Side-chain replacements in a nanobody against a Grx4-family glutaredoxin

The target is a monothiol glutaredoxin of the Grx4 family from a Marinimicrobia bacterium.

Target sequence: MVFIKGTKEMPMCGFSATVVNILNMYNLDYEFTNVLEDPNIRLKLSEFSNWPTIPQLFHNGELIGGCDITVELHNSGELKKIFEQ

Starting nanobody, numbered sequentially along the chain: QVKLQESGGGLVQPGESLTLSCAVSVRVSDIDLMGWYRQAPGKQREMVASINRGDLTFYLDSVKGRFTVSRDNTKNTVKLQMNSLKPEDTAIYYCNAATREYLDDYDYWGQGTQVTVSS

Co-folded model of the target and the binder:
Amino acid sequence: MVFIKGTKEMPMCGFSATVVNILNMYNLDYEFTNVLEDPNIRLKLSEFSNWPTIPQLFHNGELIGGCDITVELHNSGELKKIFEQ
Amino acid sequence: QVKLQESGGGLVQPGESLTLSCAVSVRVSDIDLMGWYRQAPGKQREMVASINRGDLTFYLDSVKGRFTVSRDNTKNTVKLQMNSLKPEDTAIYYCNAATREYLDDYDYWGQGTQVTVSS
């Protein structure tokens, strides 16, 4: 699950766009939530995750990170290993 | 407001190089994420490369190894070095700046510069 601004087809910010482009490289059938549809989604998400910004990438119910962490994990090859678990 | 101005586009032969530059109206070190996007006629805009405040970079798979994004905090510019250009790289290239302020983020766009790689 990834929480983004916009959709997988039309990300609405550069941070969300970066994460979506990374995830698309892995040929994953991942779920997304557009936090712009309901402001309460963002508030509840940030309380749950203790992470203040969008995007937020989750795997198996755990926060992987936002944009910068996702890029770091992708570039190091660690993101591929995480998705194989 | 952040204003962006692209330059360096043009017509080149396959295998040649171009350097795109993006002039930024604020200190580029104050911008959280700089990106280069491109749009070919009849296609959706796609992110080509990005660089964050800490020089962490991302590249589209089809340009990885050929394109290099960099920023120059002294000249207040972001550059895209494009090597080994192919006809499929033909597009309008846009500079993007994404900033965060507290819980909000903002995106700013340049007007674009045309890159044409002849066949």

All structures and effects on binding described here are computed predictions, not laboratory measurements.

What does L33I/S50Q/T99S do to the starting nanobody, our initial reference? Binder Leu33 rests on target Gly14 and Phe15, while Ser50 and Thr99 graze target Thr18 and Phe15, respectively. The mutant is predicted to impair binding. It has no reliable modelled position on the target, so contacts cannot show which replacement is responsible.

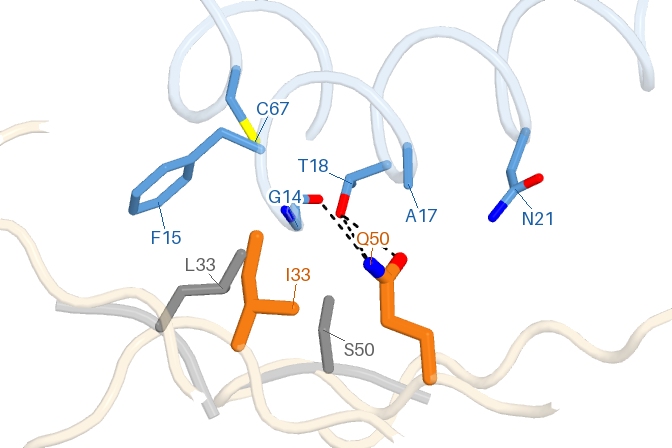
L33I and S50Q near target Gly14, Phe15 and Thr18, with old side chains gray, new ones orange and target residues blue. Throughout, dashed lines are the polar contacts of just the one model drawn; the text goes by what most predictions agree on, which may be fewer bonds.

How does L103F/D107L fare in CDR3? Binder Leu103 lies against target Pro52 and hydrogen-bonds through its backbone to target Arg42, while Asp107 meets target Cys13 and bonds to the Gly14 backbone. Predicted binding is reduced. The pose is uncertain, but leucine cannot make aspartate's side-chain hydrogen bond, which may contribute.

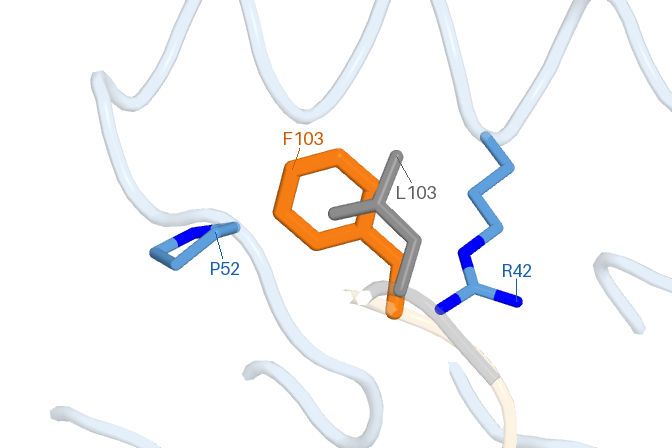
L103F beside target Arg42 and Pro52.

What about L56W/L103M/D107E, which changes the same pair along with binder Leu56, a CDR2 residue lying on target Asp68, Val71 and Glu72? This is predicted to be neutral, and the reference stays. Met103 and Glu107 preserve their predecessors' contacts. Trp56 touches target Thr18, Ile22, Val71 and His74 and bonds to Asn75, but binder Asn52 and Thr57 lose their hydrogen bonds, perhaps cancelling any benefit.

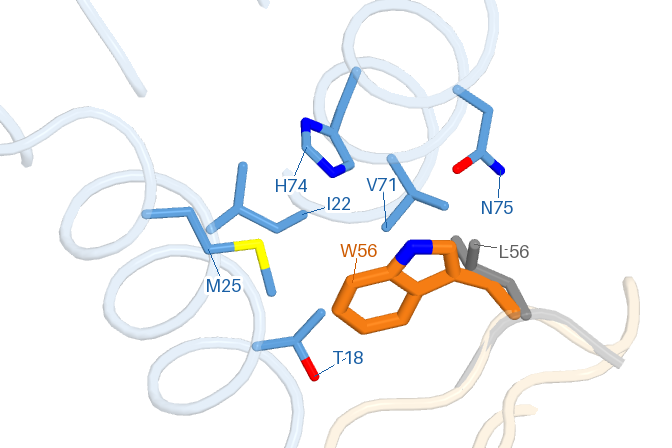
L56W near target Thr18, Ile22, Val71, His74 and Asn75, with the old binder laid onto the new pose.

What follows from T99F/R100K/L103W? Besides enlarging binder Thr99 and Leu103, it replaces Arg100, which leans on target Phe15 and Thr53 and bonds to the Ile54 backbone. The result is a predicted loss. No dependable complex emerges, so crowding by the rings and lysine's shorter reach are only possible explanations.

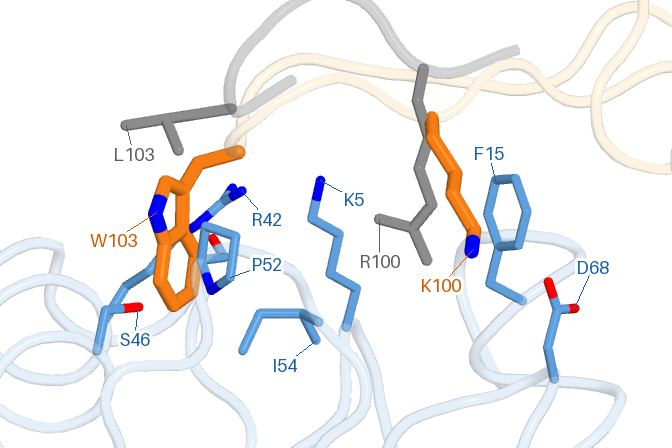
L103W and R100K laid onto the earlier pose, near target Phe15, Arg42, Pro52 and Ile54.

How does the binder respond to N52R/L56I/D104N? Its Asn52 hydrogen-bonds to target Asp68, which Leu56 also touches, and its Asp104 just reaches target Arg42. These replacements are predicted to weaken binding. The mutant cannot be placed reliably, leaving the cause open.

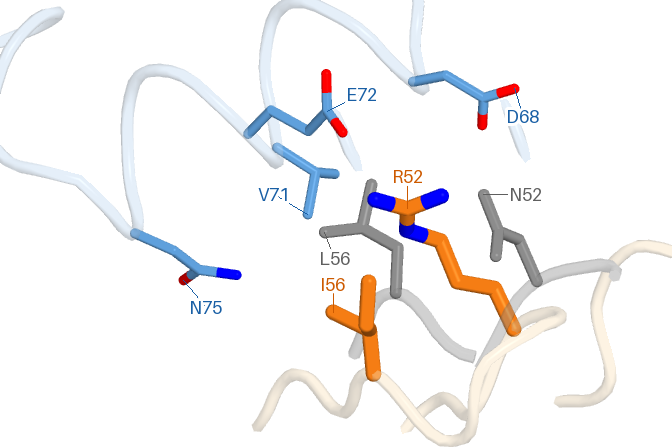
L56I and N52R beside target Asp68, Val71 and Glu72.

What happens with S50R/L56Y/T57V? This enlarges binder Ser50 and Leu56 and replaces Thr57, whose backbone bonds to target Asn75. It is predicted to be deleterious. There is no trustworthy pose, though arginine may be too large for the space by target Thr18.

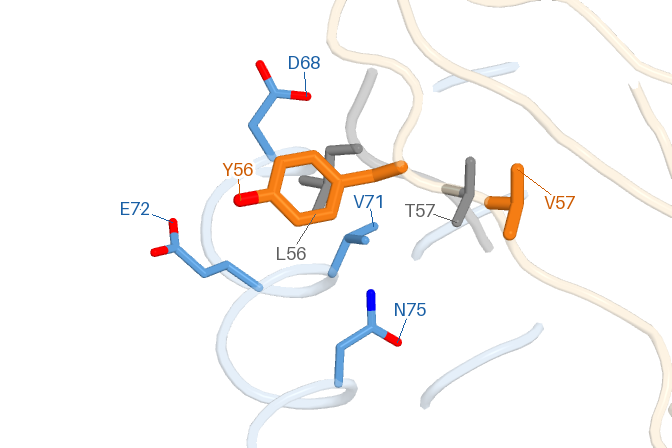
L56Y and T57V near target Asp68, Val71, Glu72 and Asn75.

What if T99W/L103G adds bulk at binder Thr99, near target Phe15, and removes the leucine side chain from target Pro52? Predicted binding is essentially unchanged, so neither replacement is kept. Trp99 still only brushes Phe15, and Gly103 makes scant contact with target Arg42, suggesting that the leucine is dispensable.

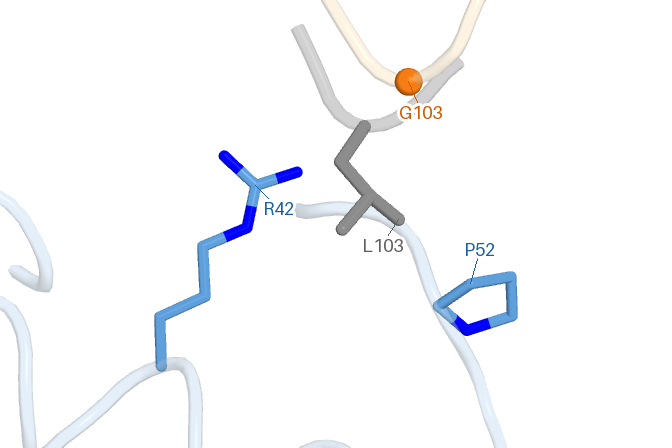
L103G beside target Arg42 and Pro52.

What does S50T/F58M do in CDR2? Binder Ser50 skims target Thr18, while Phe58 spreads over the helical target residues Thr18, Asn21, Ile22 and Met25. The pair is predicted to improve binding and becomes the reference. Thr50 remains marginal, Met58 settles on Ile22, and binder Met47 gains contact with Asn21. Flexible methionine may fit the helix more easily than a rigid ring, but neither replacement is tested alone.

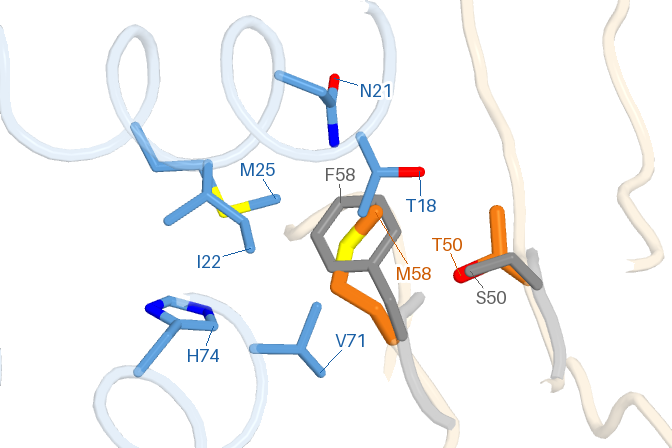
F58M and S50T against target Thr18, Asn21, Ile22 and Met25.

How does T99L/R100Y compare, given that binder Thr99 hardly meets the target and Arg100 engages target Phe15, Thr53 and Ile54? It is predicted to be neutral and is set aside. Leu99 stays peripheral, and Tyr100 reproduces arginine's contacts, including the bond to the Ile54 backbone, which probably explains the tie.

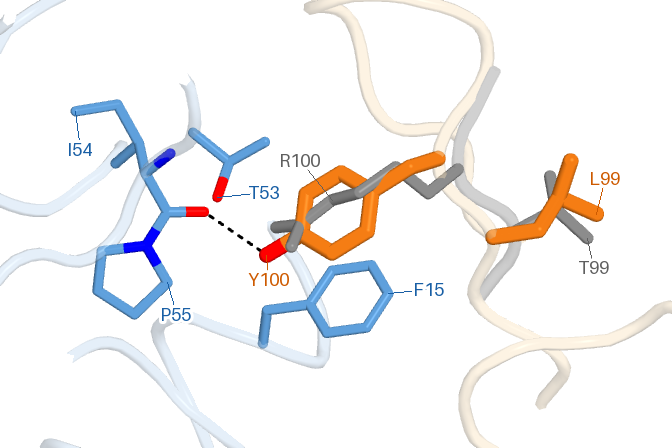
R100Y and T99L near target Phe15, Thr53 and Ile54.

And R100Y/L103A/D105S? Alongside binder Arg100 and Leu103, this replaces Asp105, which touches target Cys13 and Phe15 and forms a salt bridge with target Lys5. A predicted gain makes this the new reference. Tyr100 retains arginine's contacts, Ala103 keeps the backbone bond to target Arg42, and Ser105 hydrogen-bonds to Lys5 while touching Phe15. Binder Asp104 gains a salt bridge with Arg42, so smaller neighbours may let the loop settle, although credit belongs to the three replacements together.

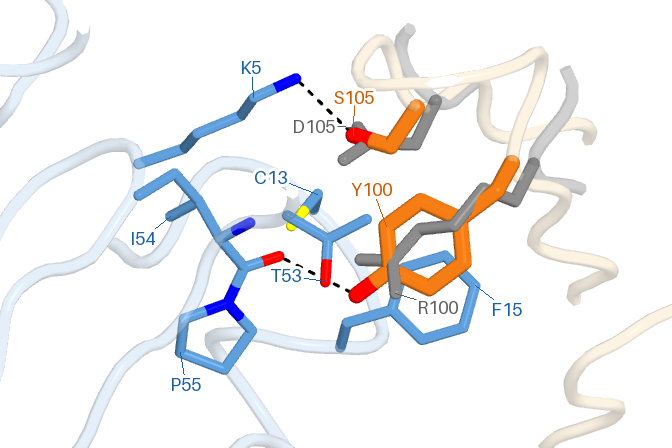
R100Y and D105S among target Lys5, Cys13, Phe15, Thr53 and Ile54.

What comes of T50S/Y59I, where binder Thr50 and Tyr59 only skirt target Thr18 and Met25, respectively? It is predicted to strengthen binding, and both replacements are carried forward. The restored Ser50 now hydrogen-bonds to Thr18, while binder Met47 adds contact with target Gly14 and a backbone bond to target Asn21. Ile59 remains at the margin, so any effect it has is probably indirect.

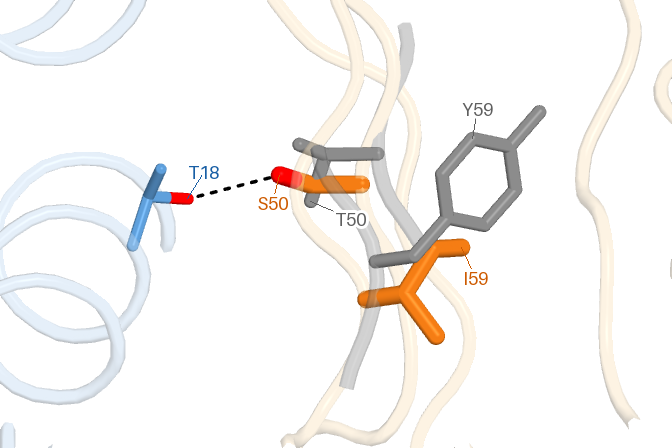
T50S and Y59I with target Thr18.

What is the effect of A103V/D104E? In the current reference, binder Ala103 touches target Pro52, and both it and Asp104 bond to target Arg42. Predicted binding is about the same, and the reference stands. Val103 keeps alanine's contacts, and Glu104 forms salt bridges with target Lys5 as well as Arg42. Loss of binder Met47's bond to target Asn21 may offset that addition.

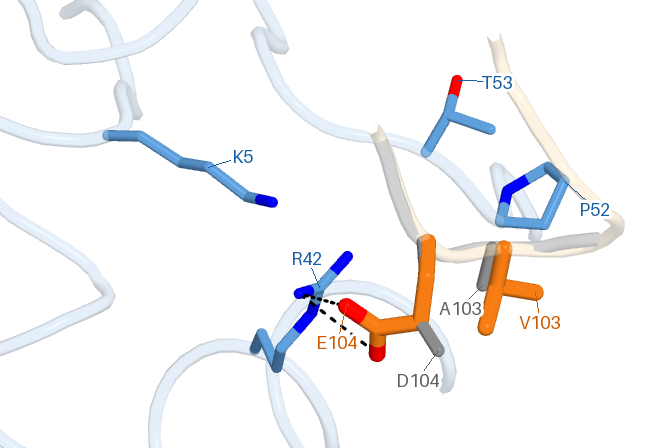
A103V and D104E near target Lys5, Arg42 and Pro52.

What if Y100L/A103Y takes the binder's ring away from target Phe15, Thr53 and Ile54 and puts one at Ala103, by target Pro52? The predicted loss is large. Leu100 holds only Phe15, whereas Tyr103 keeps alanine's contacts and adds Thr53. Leucine's inability to hydrogen-bond to Ile54 is a likely contributor.

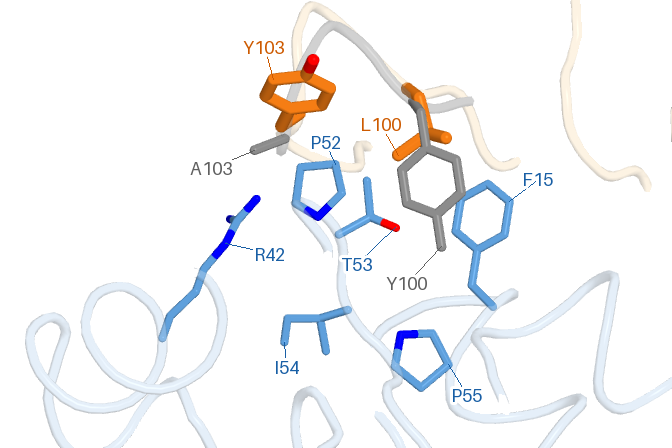
A103Y and Y100L among target Phe15, Arg42, Pro52, Thr53 and Ile54.

How does L33F/S50E perform? Binder Leu33 sits on target Gly14 and Phe15, and Ser50 bonds to target Thr18. This mutant is predicted to impair binding severely. It yields no credible pose; possibly the larger side chains, one of them charged, cannot fit against the helix.

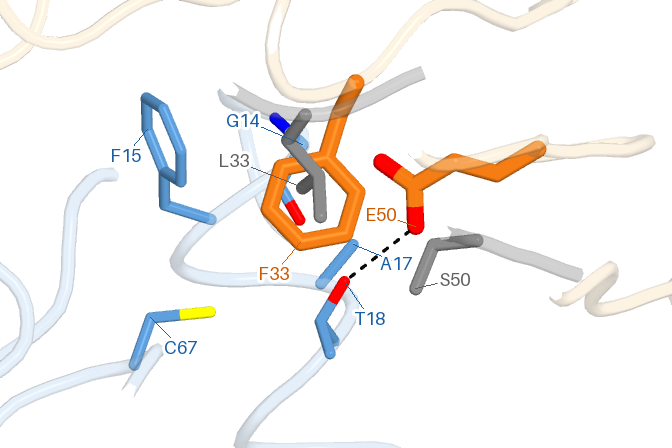
L33F and S50E beside target Gly14, Phe15 and Thr18.

Where does L56M/Y100L lead? Binder Leu56 now rests on target Val71 and Glu72, and Tyr100 bonds to target Ile54. Predicted binding is reduced. Met56 keeps only Glu72, Leu100 keeps only target Phe15, and binder Met47 loses its bond to target Asn21. Thinner contact at both sites is a plausible cause.

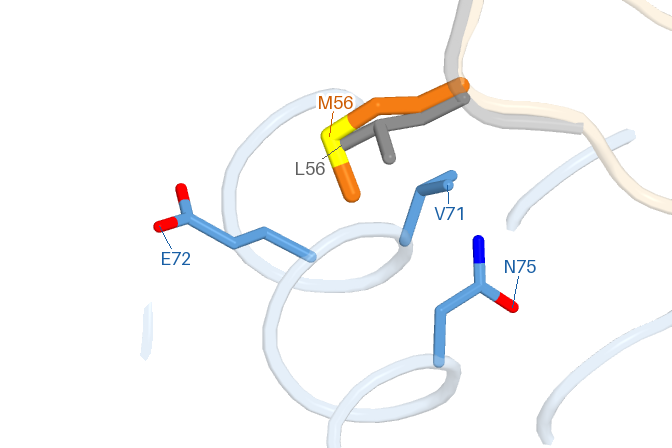
L56M near target Val71, Glu72 and Asn75.

What does M58Y/Y100S/D104E bring? In the reference, binder Met58 spans target Thr18, Asn21, Ile22 and Met25, Tyr100 engages target Phe15, Thr53 and Ile54, and Asp104 pairs with target Arg42. It is predicted to be strongly deleterious. Tyr58 and Glu104 maintain their partners, but Ser100 reaches only Phe15, and binder Met47 and Ser50 lose their hydrogen bonds. Shortening residue 100 probably matters, though it is not isolated.

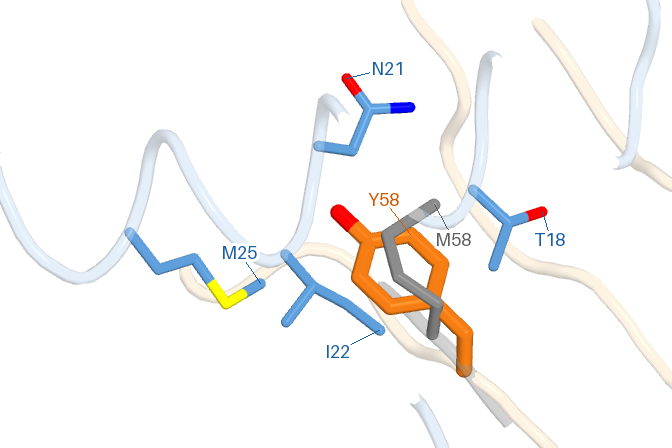
M58Y against target Thr18, Asn21, Ile22 and Met25.

What about Y100R/Y102F, which returns arginine to the site by target Ile54 and removes the hydroxyl from binder Tyr102, a glancing neighbour of target Thr53? It is predicted to weaken binding. Both new residues match the old contacts, but binder Asp104 loses its salt bridge with target Arg42, hinting at a shift in the loop.

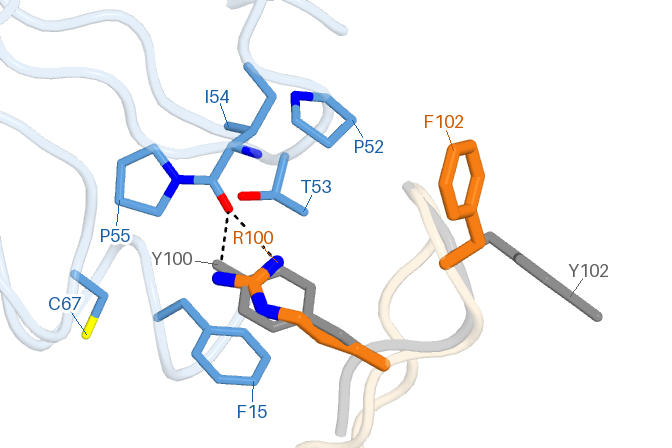
Y100R and Y102F near target Phe15, Thr53 and Ile54.

Which design comes out best overall? It is the reference carrying F58M/Y59I/R100Y/L103A/D105S. Its predicted binding is greatly improved over the start, and its interface is modelled with confidence.

Final sequence: QVKLQESGGGLVQPGESLTLSCAVSVRVSDIDLMGWYRQAPGKQREMVASINRGDLTMILDSVKGRFTVSRDNTKNTVKLQMNSLKPEDTAIYYCNAATYEYADSYDYWGQGTQVTVSS

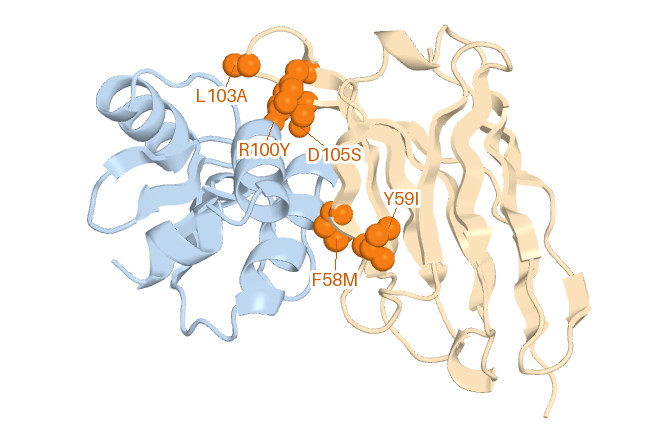
The final complex, with the target pale blue, the binder pale orange and side chains that differ from the start as orange spheres.

What does this target want from a binder? The predictions favor surrounding target Phe15 with binder Asp32, Leu33, Ala98, Tyr100 and Ser105. Position 100 calls for a long side chain that can lie on target Thr53 and hydrogen-bond to the Ile54 backbone. Tyrosine and arginine both do so, with tyrosine appearing in the best combination. Nearby, the predictions favor small residues at 103 and 105 around an acidic 104 facing target Arg42, and an acidic 107 bonding to target Gly14.

Along the target's helices, the favored binder residues are nonpolar Met47, Leu56 and Met58, with hydrogen bonds from Ser50, Asn52 and the Thr57 backbone. The predictions argue against leucine or serine at 100, aromatic rings at 103 and long side chains at 50, although each of these appears only alongside other replacements.